# Replacements in a minibinder against Cas6/Cmx6

The target was the type I-MYXAN CRISPR-associated protein Cas6/Cmx6 from Gammaproteobacteria.

Target sequence: MLWLEEPEESGSQSKNSSQMLDYAYRIRCHSLPVEHAYLLAEAITTILPWVSDEPSVGIHSIHVADSGNGWIRPTGKSDNKLLHLSRRTRLVLRLSRALLSNVQRLEGTTLVIGGNTLVVEKGQEKPLLPSSTLFARYIVAEEHDEETRFINYLVDQFQNLGINPRKILCGRTHIIPTPNALIHTRSALIAELTPEESLQLQQNGIGPNRQLGCGLFIPHKGIAPVSKA

Starting binder: MSEEDKELKISFIFFEAIDYIEEFFATDDPKEKEELLENVVELLEFYDVDNYSIRLVDGILYLTVGNYELIYGLPDKGFVIKKLDR

Computed backbone of the complex, before any changes:
């Protein structure tokens, strides 16, 4: 006889302690290399070695092009490419709530990223919001780099998560350099998600390399005036 | 395609283009600048966009796709996306 699941909240266990969230640190940093995913992950794991054993911990890539106040126009010089960061830029980690005290130990430390210093200041919890439209900047696409294979891969991954994908936009490739490999990725936008599907996708991500900023879905705001309306 | 679907597609295109535009402003090498603008054009072609323009005026980049415009390099903002009234 197949037992029905327990009548109480068997699918609704205590979400407070195992729930994924974003932890956003204030930072002091003048510039970073444009390609910094590997170096950032290396700097963080040097201070927090336990992160290497937690592949579900995500390290969002740092980008200066998000809409916001206090933006510094990027300028490059002759020998390499550097992003010039604004005061509004944050370092963001995605992790289970159970790991919060462990990542708070990063506060007050200094990361060295390609010869650039990044001072990590106080962090703040940011809950994952159930946006109906999500964007991932990098999804690892090694064996499914071709567009059709990539879409089929995404559909399979969504079905494994119980997500019924209604609209998928497949993006172009980006290569993340590491000392050992060039990691081929594609971006994607997923729309018309239910709130449950949205949280499921953000919590689990897609594919490997969460610590290089891969498979991390964030809300997509669409076309709205930033502060000019 | 619905108007909402067109808007969603264009917003996604703009957010992908921003990465190339960031690098365009980060380099002083004219060859790299040309390649990065070519990458924006290739992005537009990937999405079958045929109604677009790219303009650089006084250090500000304007990417127009249909009735929408991305403006990059404004003081204090980085970028703005607006719907054109036409």
């Amino acid at each position: 006889m197949l037992w029905l699941e327990e009548p109480e909240e068997s699918g609704s266990q205590s979400k407070n302690s195992s729930q994924m969230l974003d932890y956003a640190y204030r930072i002091r940093c003048h510039s970073l290399p444009v390609e910094h995913a590997y170096l950032l992950a290396e700097a963080i794991t040097t201070i927090l070695p336990w992160v290497s054993d937690e592949p579900s911990v995500g390290i969002h890539s740092i980008h200066v092009a998000d809409s916001g106040n206090g933006w510094i126009r990027p300028t490059g010089k002759s020998d390499n490419k550097l992003l010039h960061l604004s005061r509004r830029t944050r370092l963001v980690l995605r992790l289970s709530r159970a790991l919060l005290s462990n990542v708070q130990r990063l506060e007050g430390t200094t990361l060295v990223i390609g010869g650039n210093t990044l001072v990590v200041e106080k962090g703040q919890e940011k809950p994952l919001l159930p946006s109906s439209t999500l964007f991932a900047r990098y999804i690892v696409a090694e064996e499914h780099d071709e567009e059709t294979r990539f879409i089929n891969y995404l559909v399979d991954q969504f079905q494994n998560l119980g997500i019924n994908p209604r609209k998928i936009l497949c993006g172009r490739t980006h290569i993340i350099p590491t000392p050992n490999a060039l990691i081929h990725t594609r971006s994607a936008l997923i729309a018309e998600l239910t709130p449950e599907e949205s949280l499921q996708l953000q919590q689990n991500g897609i594919g490997p390399n969460r610590q290089l900023g891969c498979g991390l879905f964030i809300p997509h705001k669409g076309i709205a005036p930033v502060s000019k309306a | 395609m619905s108007e909402e679907d067109k808007e969603l597609k264009i917003s996604f295109i703009f957010f992908e283009a921003i990465d190339y535009i960031e690098e365009f402003f980060a380099t002083d090498d004219p060859k790299e600048k040309e390649e990065l603008l070519e990458n924006v054009v290739e992005l537009l072609e990937f999405y079958d966009v045929d109604n677009y323009s790219i303009r650089l005026v006084d250090g500000i980049l304007y990417l127009t796709v249909g009735n929408y415009e991305l403006i990059y390099g404004l003081p204090d903002k980085g970028f703005v996306i607006k719907k054109l009234d036409r």

All structures and binding outcomes here were computed, and none was checked by experiment.

1. In silico, the E22L/Y72H mutant's affinity was on par with that of the starting design, which was retained. In the binder's first helix, E22 had grazed target H63, while leucine found no lasting partner. In its third strand, histidine brushed target R73, where tyrosine had made no steady contact. The binder shifted, but these positions traded only marginal contacts.

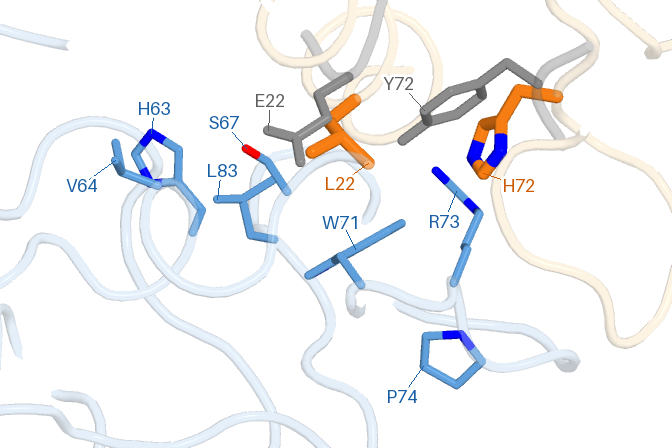
E22L/Y72H with target H63, W71 and R73, showing old side chains in gray, new ones in orange and target residues in blue. The close-ups each come from a single predicted structure, whose polar contacts are dashed; a bond that most other predictions lack is treated as absent in the text.

2. V49I/D76N appeared to have no real effect on predicted binding and was set aside. Binder loop position 49 stayed off the interface. In a shifted pose, loop residue N76 gained a backbone-to-backbone hydrogen bond with target G70, and binder Y72 settled against target A65, so added contacts alone did not guarantee progress.

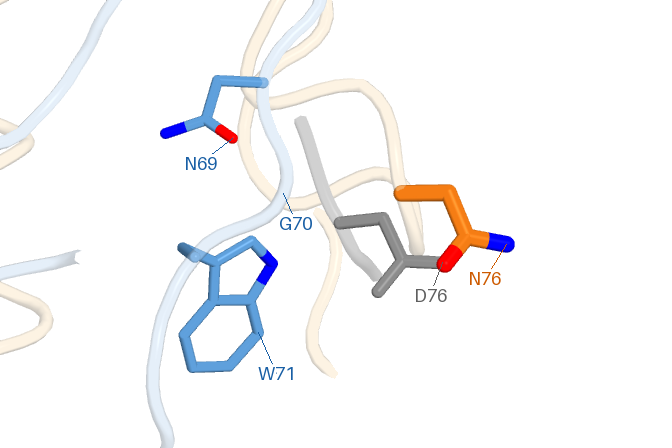
D76N with target N69, G70 and W71.

3. The S11T/F79W mutant looked like a step backward in the prediction and was dropped. In the first helix, S11 had hydrogen-bonded to target H220 and rested against target I223, while binder loop residue F79 had only skimmed target V226. The mutant could not be placed reliably. Threonine's extra methyl group may have crowded a snug site, but the bulkier tryptophan could also have been responsible.

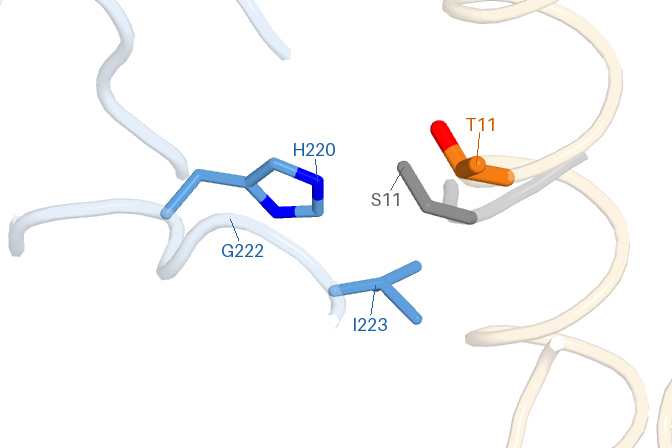
S11T with target H220, G222 and I223.

4. With F12P/F25L, binding was predicted to be compromised, and no trustworthy pose emerged. Both replacements lay in the first helix. F25 had lacked a steady partner, but F12 had covered a largely hydrophobic patch of target F135, L169, G171, A188 and L189. Proline removed that ring and probably distorted the helix, since it cannot donate a backbone hydrogen bond. The starting design stayed.

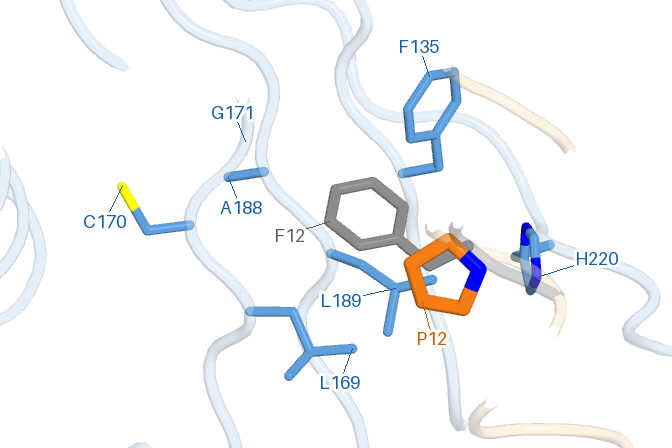
F12P laid onto the earlier design's pose, with target F135, L169, A188 and L189.

5. The computed affinity of F12I/K77E declined relative to the starting design, again without a reliable pose. Isoleucine is hydrophobic and tolerates a helix, which suggested that the patch around target F135 needed phenylalanine's size or flat shape. Binder loop residue K77 had made no steady contact, although its charge reversal could have contributed. Neither replacement was kept.

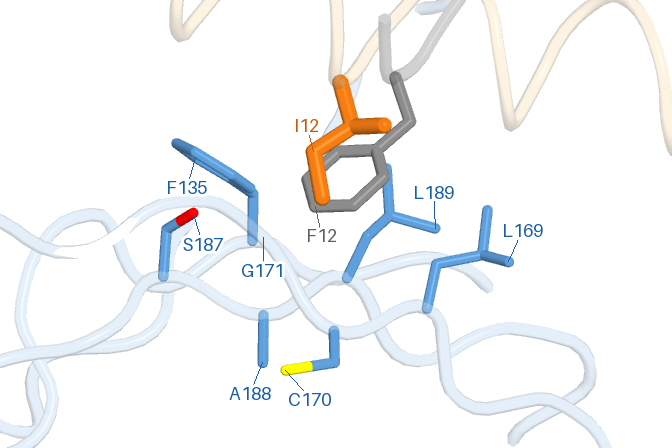
F12I with target F135, L169, A188 and L189.

6. I18A/V80T appeared to improve predicted binding greatly, and this mutant became the best design so far. Position 18 in the first helix had no steady target contact before or after, and position 80 in the fourth strand merely lost a faint touch on target V226. The binder, however, moved. Its F12 reached target C170, its E16 lay against target R172, and its D19 formed a salt bridge with that arginine, while its F46 left target G171 and R172. The smaller alanine or more polar threonine may have let the binder settle differently, but their effects could not be separated.

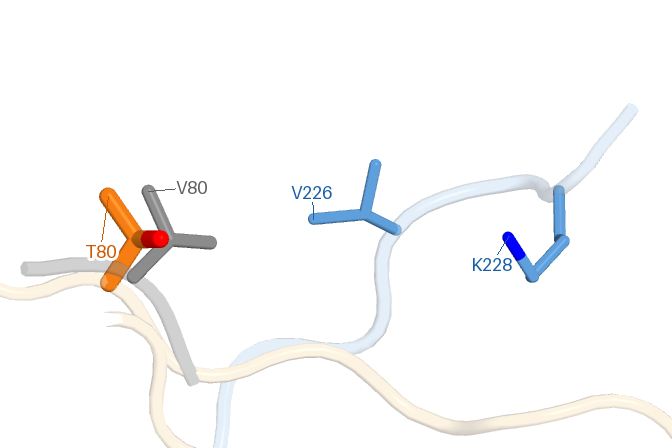
V80T with target V226 and K228.

7. Built on I18A/V80T, the D28E/Y47E mutant looked like a large step backward in silico and was discarded. Binder loop residue D28 had leaned on target K77, whereas the longer glutamate only skimmed that target loop. In the second helix, Y47E removed a hydrogen bond to the backbone of target C170, perhaps because glutamate lacked tyrosine's reach. Binder F79 also lost a backbone hydrogen bond with target A65.

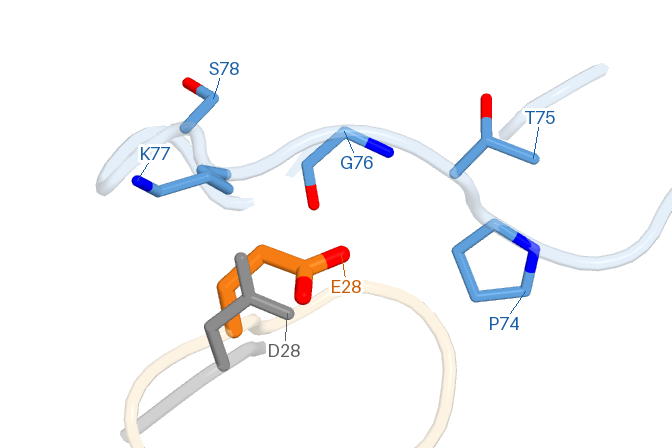
D28E with target P74, G76, K77 and S78.

8. With F15R/Y47F, binding was expected to suffer, so the pair was dropped. In the first helix, arginine kept F15's contact with target H220, added a hydrogen bond to it, met target F135 and formed a salt bridge with target D66. It also brought positive charge close to target R137. Binder F47, lacking the hydroxyl, lost the bond to target C170. Binder E16 and D19 gave up contacts with target R172 as binder E42 and F46 engaged it. Repulsion, the missing hydroxyl or both may have outweighed the gains.

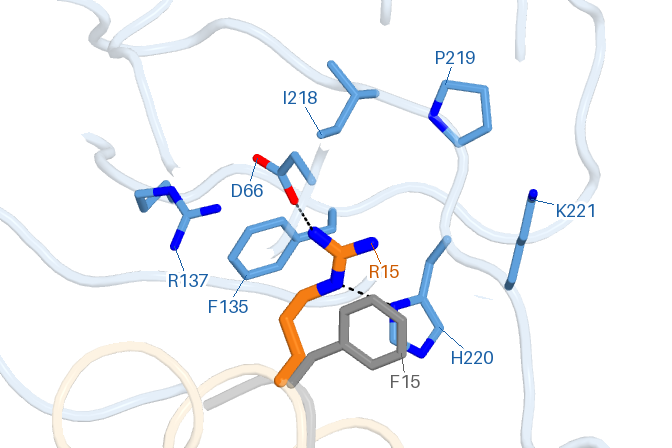
F15R with target D66, F135, R137 and H220.

9. In silico, the D5W/K83Y mutant's affinity fell far below that of the best design so far. Early in the first helix, tryptophan exchanged D5's salt bridge with target K167 for packing against target K167, L169, L189 and A191. Binder position 83, in the fourth strand, remained unengaged. Binder E16 and D19 again lost contacts with target R172, suggesting that extra hydrophobic packing was a poor substitute for paired charges.

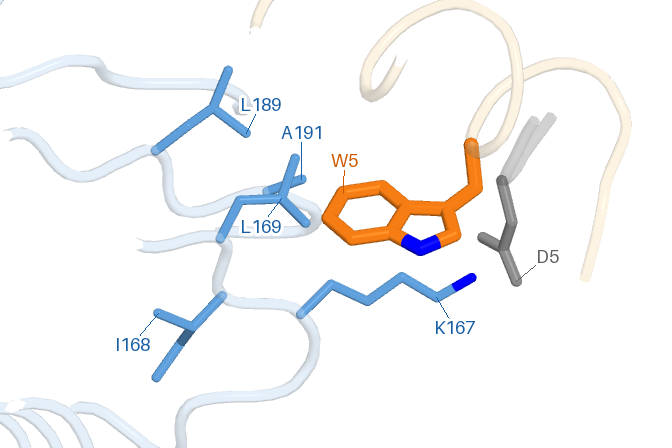
D5W with target K167, L169, L189 and A191.

10. D19S/K77D appeared to impair predicted binding severely. From the first helix, D19 had formed salt bridges with target R137 and R172, whereas the short, neutral serine managed only a hydrogen bond to the former. Binder K77D lost a backbone pairing with target W71, the pose moved, and binder E16 and Y20 stopped packing against target R172. Removing an acid from between arginines was a plausible cause, though the loop replacement may have shared the blame.

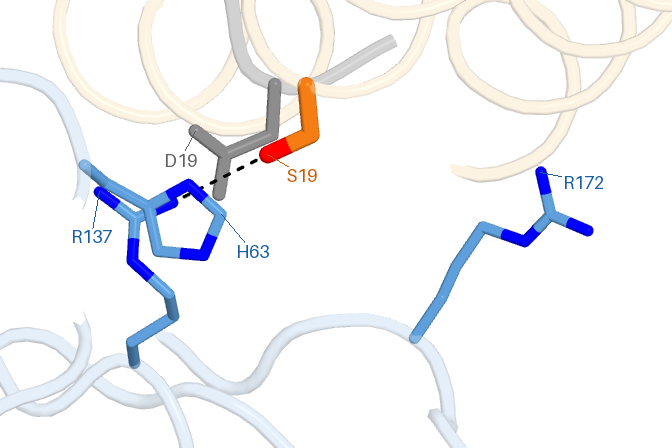
D19S with target H63, R137 and R172.

11. As modelled, the E7M/F79D mutant looked like a major setback. Methionine in the first helix packed against target I223, which E7 had only grazed. Binder loop residue F79, however, had both rested on target A65 and paired with its backbone, and aspartate kept neither interaction. Binder F12 also lost target F135 and C170. The ring at position 79 may have helped hold the loop against the target.

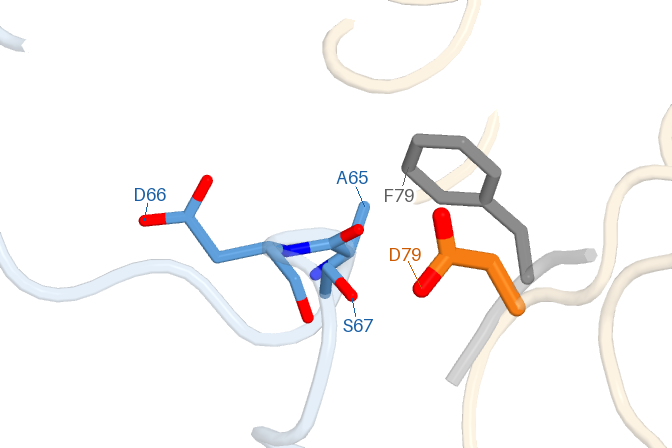
F79D with target A65, D66 and S67.

12. With E16M/Y47L, binding was predicted to be badly compromised, and the binder's placement became uncertain. Its E16 had held target R172 through a salt bridge, packing and a hydrogen bond to the backbone, and had also bonded to target S187. Methionine could not supply that polar chemistry, nor could leucine reproduce binder Y47's hydrogen bond to target C170. Either loss might have unseated the binder.

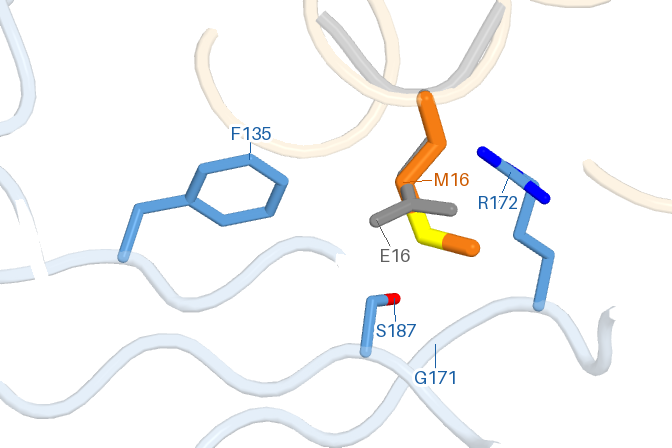
E16M laid onto the earlier design's pose, with target F135, G171, R172 and S187.

13. The computed affinity of F25M/K77L dropped sharply relative to the best design so far. There, binder F25 had packed against target W71, and binder K77 had paired with that tryptophan's backbone. Neither new residue held a steady contact, and in the altered pose binder E16 and D19 lost interactions with target R172. Releasing the tryptophan may have let the whole helix slip.

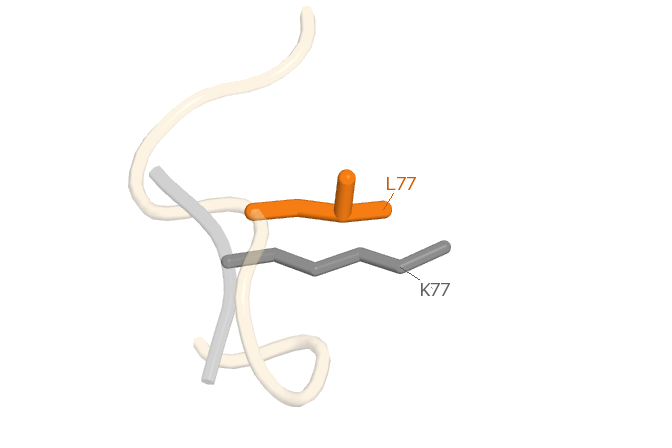
K77L with the old binder laid onto the new pose and no target residue near enough to draw.

14. I10M/F25V appeared to weaken predicted binding greatly, leaving I18A/V80T as the best design so far. In the first helix, M10 only brushed target I223, where isoleucine had packed, and V25 lost target W71. The binder shifted, breaking bonds from its E16 and D19 to target R172 and from its E22 to target H63. Methionine and valine had now both failed to hold the tryptophan, hinting that this pose favored a ring at position 25, although neither was tested alone.

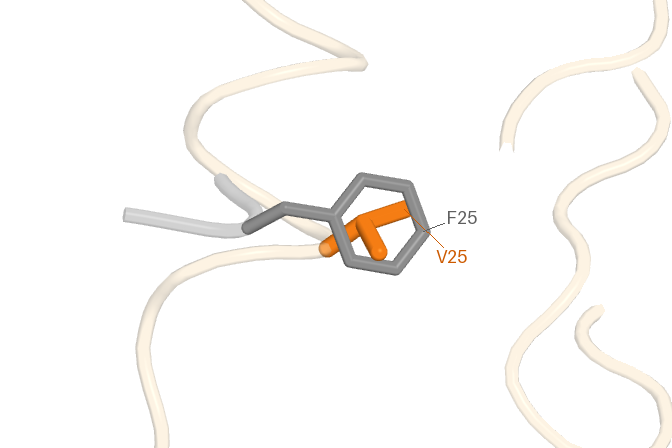
F25V with the old binder laid onto the new pose and no target residue within drawing range.

15. The D28K/F46L mutant looked like an improvement in the prediction and became the best design so far. Where binder D28 had leaned on target K77, lysine hydrogen-bonded to the backbones of target G76 and S78. It also packed against target N80 and bonded to it through its own backbone. A long side chain ending in a hydrogen-bond donor plausibly suited this loop's carbonyls. In the second helix, F46 had rested on target E147, while leucine only grazed target E147, C170 and R186. The contacts pointed toward the lysine, but the leucine may also have helped.

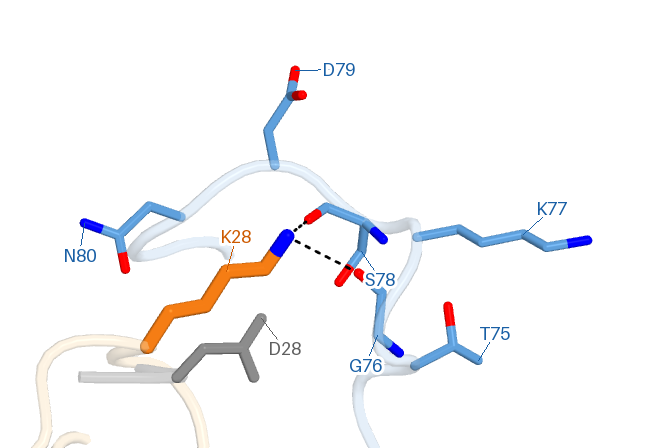
D28K with target G76, K77, S78 and N80.

16. With T27Y/D76Q added, binding was predicted to be essentially untouched, and the pair was not kept. In the loop after the first helix, tyrosine packed against target K81, which threonine had only brushed. Binder loop position 76 stayed in slight contact with target G70 and W71. Both sites seemed peripheral.

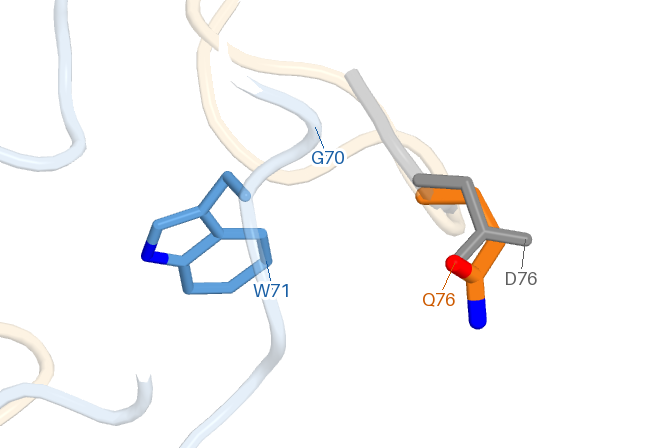
D76Q with target G70 and W71.

The best design overall carried I18A/D28K/F46L/V80T. Its interface was modelled with confidence, and its predicted binding was far better than that of the starting design.

Final binder: MSEEDKELKISFIFFEAADYIEEFFATKDPKEKEELLENVVELLELYDVDNYSIRLVDGILYLTVGNYELIYGLPDKGFTIKKLDR

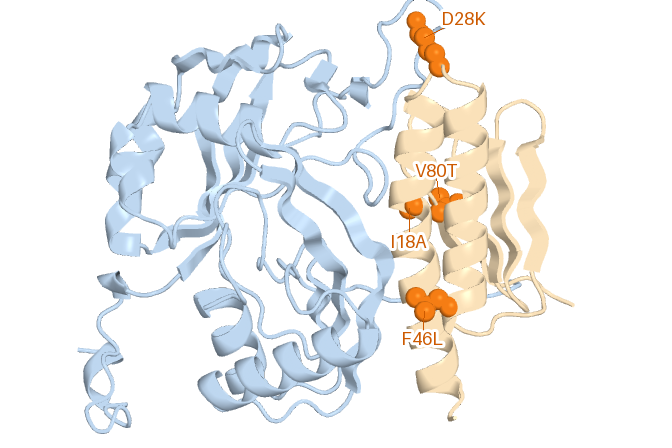
The final complex, with the target in pale blue, the binder in pale orange and side chains that differ from the start as orange spheres.

Against this target, the predictions favored a first helix combining hydrophobic packing with well-placed acids, although paired replacements left each residue's role an inference. The helix needed an aromatic F12 on the patch around target F135 and L189, with L8 alongside. Its small, polar S11 and uncharged F15 met target H220, and its I10 met target I223. Acids were favored at binder position 5 for target K167, at 16 for target R172 and S187, and at 19 for target R137 and R172.

Around that core, the predictions favored rings at binder positions 25 and 79 for target W71 and A65, a tyrosine at 47 for the backbone of target C170, and a lysine at 28 for the target loop from G76 to N80. They disfavored proline in the main helix, removal of these rings, positive charge beside target R137, and changes that drew the binder's acids away from target R172, even when new packing appeared elsewhere.